Q: The target is proline iminopeptidase from Pseudomonadota.

Target sequence: MADRDPLTFGIAQRHLDALRQVFARHATIDQVLIFGSRARGTARPGSDIDLAVVAPQMTDAEFSTLWNEIDALPILFKIDLLHWDRITNPALKDNALRDGRPLGSPAPLQTKTTEHS

Starting binder sequence: MDLRELRELIERVEEILEFEEISEDERETLERILRTLRNLEKALKKFLRDKGNKLKRFKVNQKMDHLFKLIEESERKEEFMRVYDIIKREFERQ

Structure prediction before any mutation:
């Protein structure tokens, strides 16, 4: 029996599930990346959740709808959405990608259960 | 740029939400506007401390665009858009 799983990026599973359900309503989304302090592991209590939405076919109107849907969720932390494909500077994208991690991935439990304990 | 007009708009929206009789739909729109304004203020403060940072500039622009869309949905569009235009113009001069 697992004694405890780490929070994924400091986010409770119920909130990740709610986010995933909202994102699933938008077929134009290819991927959602978390970045910033939560992805780096340096988040303070109350840090914003920075999400990059990779959606080349998403219109500005659809992105605005997505933003409103996320904002309506009963999540205590502020979620800050970035429409990835609106960044036109390639160097800026490369720098942001260094931090970014897939949001939909569970916390790494891929280290084998032969944990040192 | 100073953030006086942005802060005054935040206070105006807070005042409406606290003291005026408004429909549930208008309240929901104003609450989204208020949250976006507060987030824009944070993003602007971060950008103004680091004006060469293109990602911070992009984040401010995206919040400005989202705010514009929300204001267009508001029953108080004309009042809010006047202030929005001032804030946007001042930001663009940065």
């Amino acid at each position: 029996m697992a004694d405890r799983d780490p929070l994924t990026f400091g986010i409770a599973q119920r909130h990740l599930d709610a986010l995933r359900q909202v994102f699933a309503r938008h077929a134009t989304i290819d991927q959602v990346l978390i970045f910033g302090s939560r992805a780096r592991g340096t988040a303070r209590p109350g840090s914003d959740i920075d999400l990059a939405v990779v959606a080349p076919q998403m219109t500005d109107a659809e992105f605005s709808t997505l933003w409103n849907e996320i904002d309506a969720l009963p999540i205590l932390f502020k979620i800050d959405l970035l429409h990835w494909d609106r960044i036109t500077n390639p160097a800026l994208k490369d720098n942001a990608l260094r931090d970014g991690r897939p949001l939909g991935s569970p916390a790494p439990l891929q280290t084998k259960t032969t944990e040192h304990s | 740029m100073d953030l006086r007009e942005l802060r005054e708009l935040i206070e105006r929206v807070e005042e409406i939400l606290e003291f005026e009789e408004i429909s549930e739909d208008e309240r929901e729109t104003l609450e989204r506007i208020l949250r976006t304004l507060r987030n824009l203020e944070k993003a602007l403060k971060k950008f103004l401390r680091d004006k060469g940072n293109k990602l911070k500039r992009f984040k401010v622009n995206q919040k400005m665009d989202h705010l514009f869309k929300l204001i267009e949905e508001s029953e108080r569009k004309e009042e809010f858009m006047r202030v929005y235009d001032i804030i946007k113009r001042e930001f663009e001069r940065q």

A: All structures and outcomes here are computed by prediction rather than measured.

Q: Is the binder's N39E/L55I mutant an improvement over the starting design?

A: No, it's a predicted step backward. The changes add a negative charge to helix 2 and move a side-chain branch in helix 3. Neither version docks in a reliable position, so contacts can't explain the difference. The starting design remains the template, the best so far, on which each mutant is built.

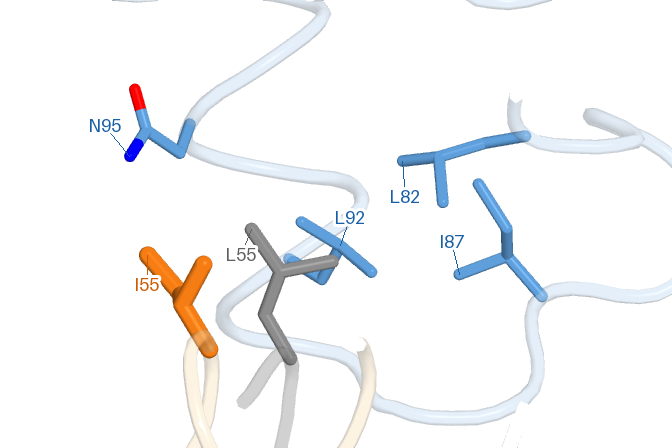
L55I near target L82, I87, L92 and N95, with the old side chain gray, the new one orange and target residues blue. Only one of the repeated predictions is pictured each time, with dashes for its possible hydrogen bonds; the description keeps to bonds found in a majority of the models.

Q: For binding, is R32K/L55F an upgrade or a downgrade?

A: A predicted downgrade. Lysine keeps the positive charge in helix 2, and phenylalanine brings an aromatic ring to helix 3. The binder's placement stays uncertain, leaving the cause open.

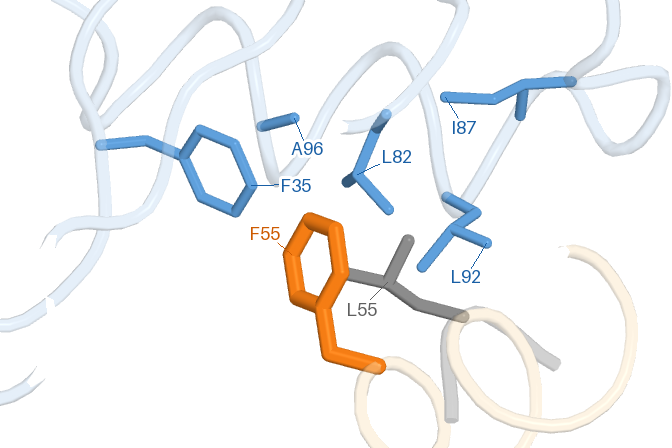
L55F with target F35, L82, I87, L92 and A96.

Q: Tell me whether L55I/F58M affects binding.

A: It seems to: predicted binding weakens. Both helix 3 positions stay hydrophobic, though a flat ring gives way to flexible methionine. There are no trustworthy contacts to compare.

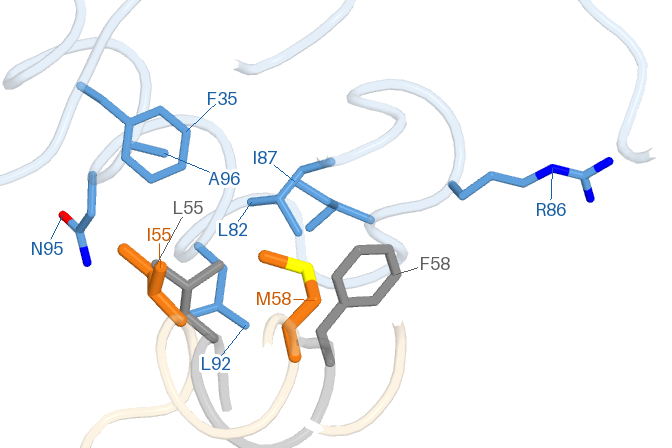
L55I and F58M with target residues including F35, L82, I87 and L92.

Q: Does R35Y/H66V improve on the template?

A: No, it's modelled as a step back. Helix 2 trades a positive charge for an aromatic ring, and helix 3 trades histidine for a small nonpolar side chain. The binder still finds no clear site.

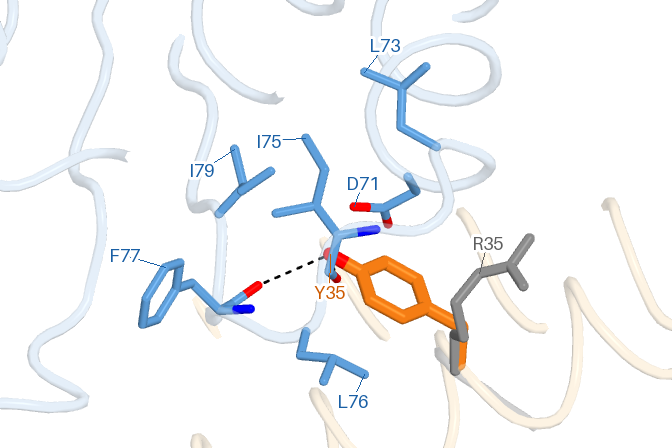
R35Y near target D71, L73, L76 and F77, with the old binder laid onto the new pose.

Q: Is K59W/Q62H an upgrade or a downgrade?

A: A downgrade in the prediction. Two flexible polar side chains on helix 3 become rings, and a positive charge goes. Docking is too uncertain to tie the loss to either change.

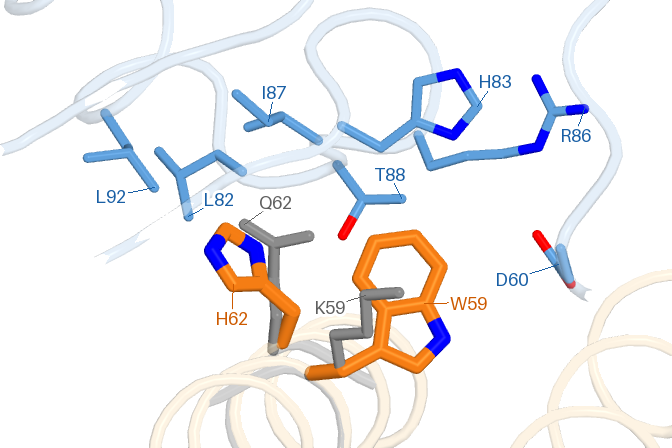
K59W and Q62H near target D60, L82, R86 and I87, with the old binder overlaid on the new pose.

Q: Does K59E/K69Q affect binding?

A: Apparently so: computed binding weakens. Helix 3 has one positive charge reversed and another neutralized. That could be unhelpful near acidic target residues, but without a dependable pose it is only a guess.

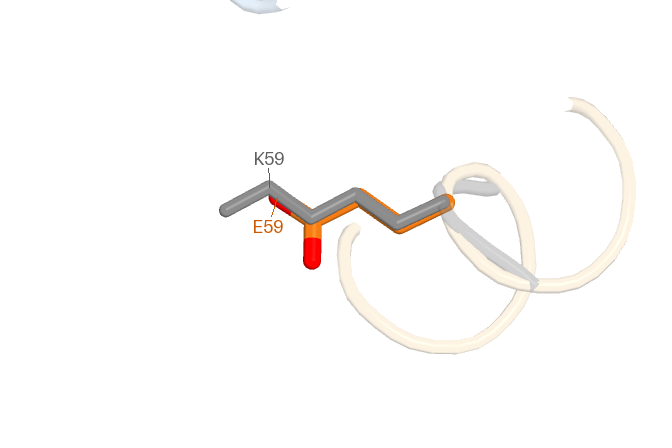
K59E, with the old binder laid onto the new pose and no target residue close enough to draw.

Q: Is R32H/F58W an improvement?

A: No, another predicted step backward. Position 32 in helix 2 becomes shorter and mostly uncharged, while position 58 in helix 3 gains a larger ring system. Again, no settled interface offers an explanation.

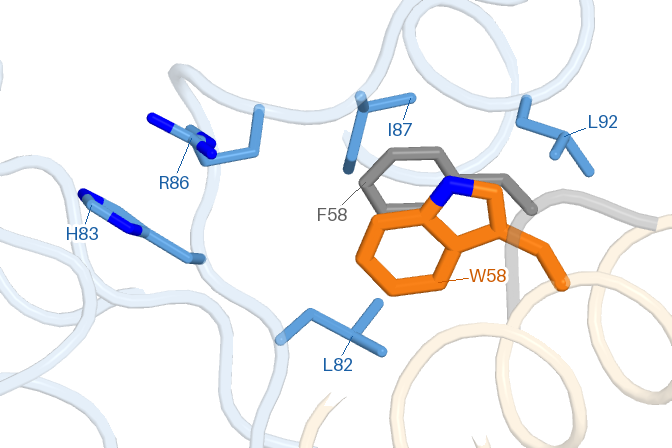
F58W with target L82, H83, R86, I87 and L92.

Q: Would N39R/K69R be an upgrade or a downgrade?

A: A predicted upgrade. The binder now takes up a credible position. Its R39, on helix 2, forms a salt bridge with target D71, and its R69, on helix 3, rests against target D60. Arginine reaches farther than asparagine and spreads its charge over a broader group than lysine, which plausibly suits these acidic residues. The changes arrive together, so neither gets sole credit. This mutant becomes the template.

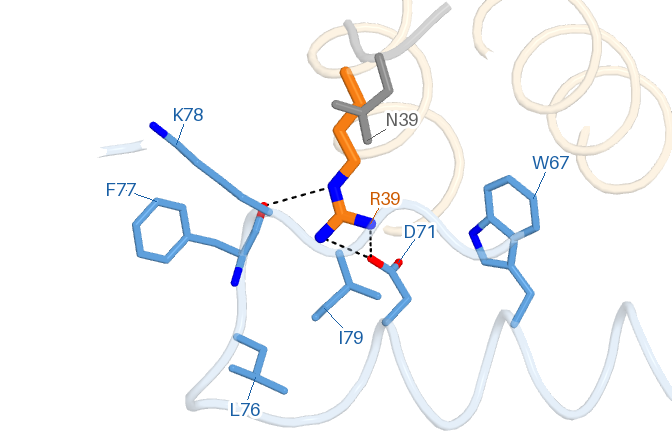
N39R with target residues including W67, D71 and K78.

Q: Tell me whether F58Y/R69F changes binding.

A: It seems to: predicted binding weakens sharply. In the template, binder F58 nestles against target L82, I87 and L92, and binder R69 lies on target D60. The mutant has no reliable placement. Tyrosine may bring a polar hydroxyl into a greasy patch, while phenylalanine at 69 offers no charge to an aspartate. Either or both could be responsible.

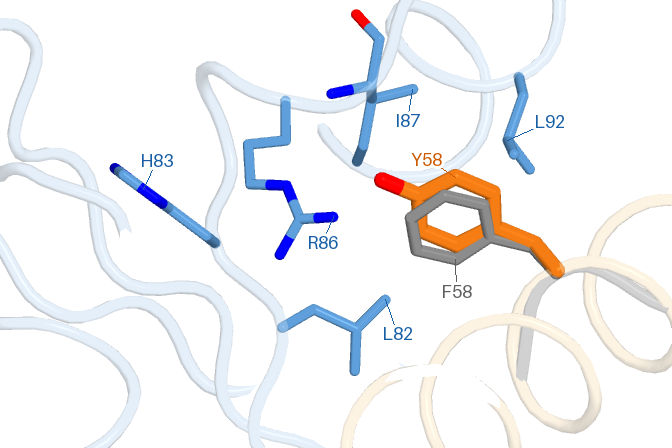
F58Y near target L82, I87 and L92, with the mutant laid onto the earlier design's pose.

Q: Is R32F/K42E an improvement over the template?

A: Yes, a large predicted improvement. Both changes are in helix 2. Binder R32 lies against target N68, whereas F32 covers target A61 and S64, small residues that probably leave room for a flat ring. Binder K42 has a salt bridge to target D48 but also sits near the like-charged target K78. E42 makes no lasting contact, so both the attraction and the repulsion go.

The pose shifts too. Binder R39 gains a hydrogen bond to target N68, binder H66 meets target F63, and binder R69 approaches the positive target R86. Binder R35 and D65 lose their salt bridges to target D71 and R86, respectively, and binder L55 leaves target L92. With so much moving, the gain can't be assigned to one contact. This is the new template.

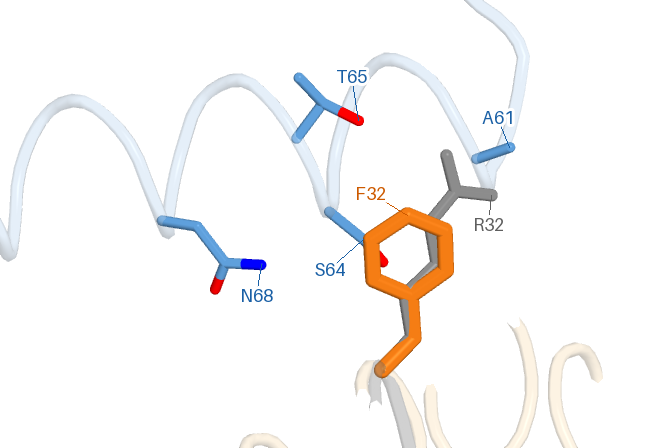
R32F with target A61, S64, T65 and N68, the old binder laid onto the new pose.

Q: Is E18R/K45E an upgrade or a downgrade?

A: Neither; the prediction is a sideways move. These opposite charge reversals, in helices 1 and 2, involve side chains that don't consistently touch the target before or after, which may be why little happens. The template stays.

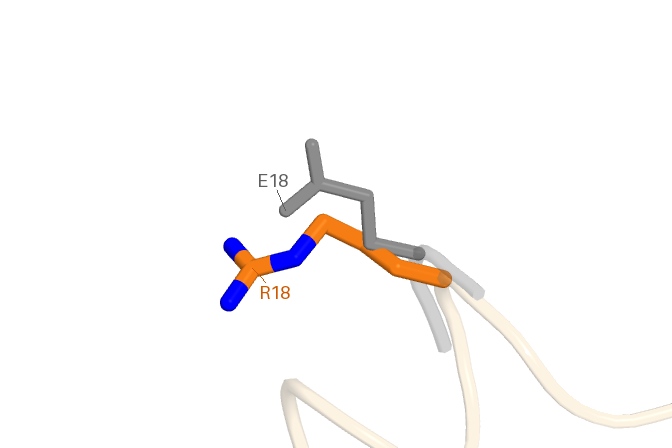
E18R, with no target residue near enough to draw.

Q: Does F32L/K63E affect binding?

A: It seems to: modelled binding weakens greatly, and the pose becomes unreliable. In the template, binder F32 covers target A61 and S64, while binder K63 on helix 3 lies along target W67 and forms a salt bridge with target D80. Leucine offers less flat surface, and glutamate would be expected to repel D80, though the two effects can't be separated.

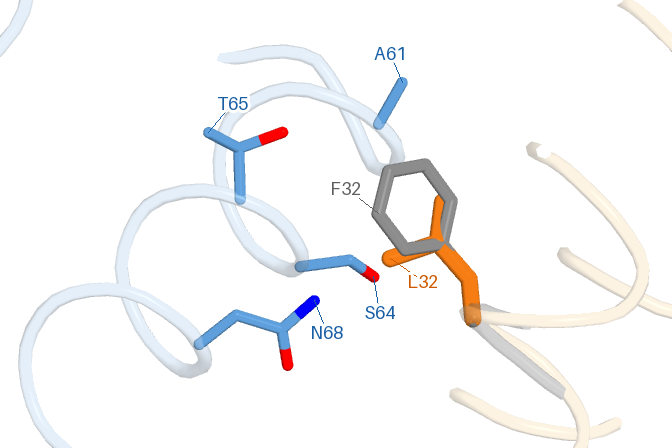
F32L near target A61, S64, T65 and N68, with the mutant laid onto the earlier design's pose.

Q: Is E42F/Q62G an improvement?

A: No, it's a long step backward in the prediction. Binder position 42 stays out of steady contact. On helix 3, binder Q62 leans on target L82, while G62 instead makes a backbone hydrogen bond to target D80. The binder shifts: its D25 meets target A61 and its E28 meets target T65 and N68, but its F32 leaves target A61 and its R39 loses target W67 and N68. Glycine removes side-chain packing and tends to loosen helices, so it is a plausible cause, though not an isolated one.

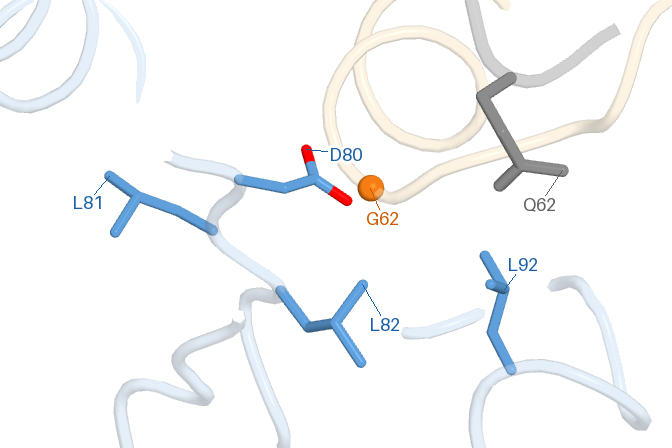
Q62G with target D80, L81, L82 and L92, the old binder laid onto the new pose.

Q: Is E18R/R38E/M64F an upgrade or a downgrade?

A: A predicted upgrade. These positions lie in helices 1, 2 and 3, respectively, and none holds a steady contact with the target before or after, so contacts don't explain the gain. An effect on the binder's own packing or charge distribution is possible. All three changes carry forward into the template.

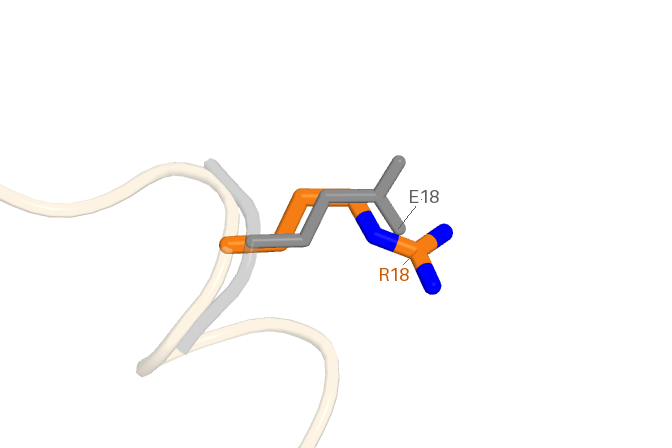
E18R, with no target residue within drawing range.

Q: Tell me whether R35L/R39I/L55M affects binding.

A: It seems to: predicted binding falls steeply. In the template, binder R35 only grazes target N68, and binder L55 sits against target F35. Binder R39 does more, lying along target W67, hydrogen bonding to N68 and forming a salt bridge with D71. The mutant no longer docks convincingly. Isoleucine can't supply those polar interactions, making R39I the natural suspect, but the other changes may contribute.

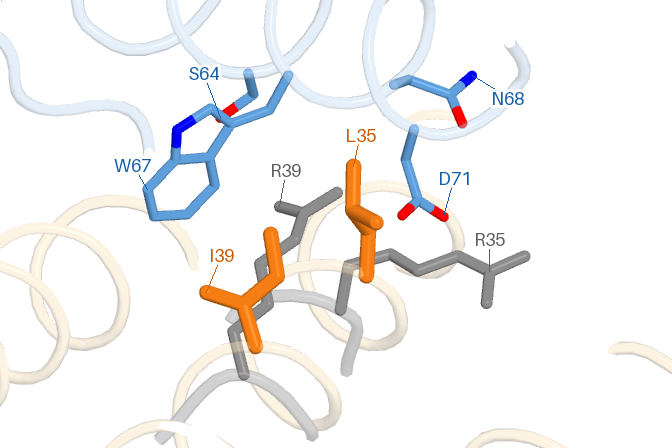
R35L and R39I with target S64, W67, N68 and D71.

Q: Is F32Y/K63T an improvement over the template?

A: No, it's a large predicted step backward. Binder Y32 keeps the contacts with target A61 and S64 and adds a hydrogen bond to target T65. Binder T63, however, loses lysine's hold on target W67 and D80. Short, neutral threonine seems the likelier problem, consistent with the decline in the mutant containing K63E. Both mutants also alter position 32, so this remains an inference.

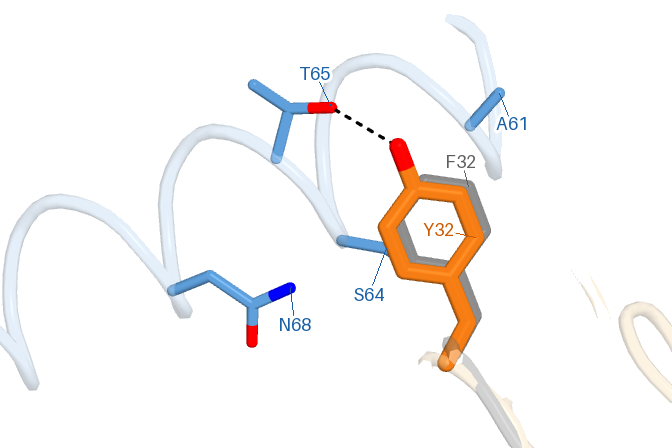
F32Y with target A61, S64, T65 and N68.

Q: Which design is best overall?

A: The template carrying E18R/R32F/R38E/N39R/K42E/M64F/K69R. It is predicted to bind far better than the start, with a confidently modelled interface.

Final sequence: MDLRELRELIERVEEILRFEEISEDERETLEFILRTLERLEEALKKFLRDKGNKLKRFKVNQKFDHLFRLIEESERKEEFMRVYDIIKREFERQ

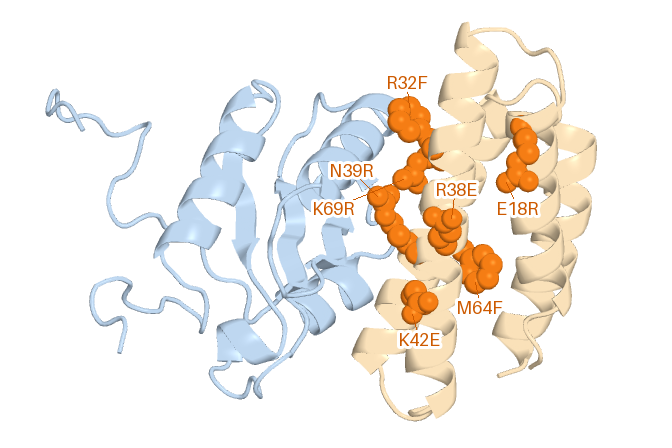
The final complex, with the target pale blue, the binder pale orange and side chains that differ from the start as orange spheres.

Q: What does this target want from a binder?

A: The predictions favor hydrophobic contacts accompanied by long, positive side chains, presented by helices 2 and 3. Binder F58 sits against target L82, I87, L92 and A96, with binder L55 on target F35 and binder Q62 on target L82. Binder F32 lays its ring over target A61 and S64, and binder H66 touches target F63 and hydrogen bonds to target S64.

The positive side chains meet the target's aspartates: binder R39 pairs with D71, K46 with D48, K59 with D50 and D80, K63 with D80, and R69 with D60, despite the nearby target R86. Binder R39 and K63 also lie against target W67, so length probably matters along with charge.

The predictions argue against removing the positive charge at binder positions 39, 63 or 69, putting glycine at 62, or replacing the phenylalanines at 32 and 58, although each warning comes from combined changes. They also suggest caution about positive charge at binder position 42, near target K78, and about gaining a new hydrogen bond while giving up established packing and salt bridges.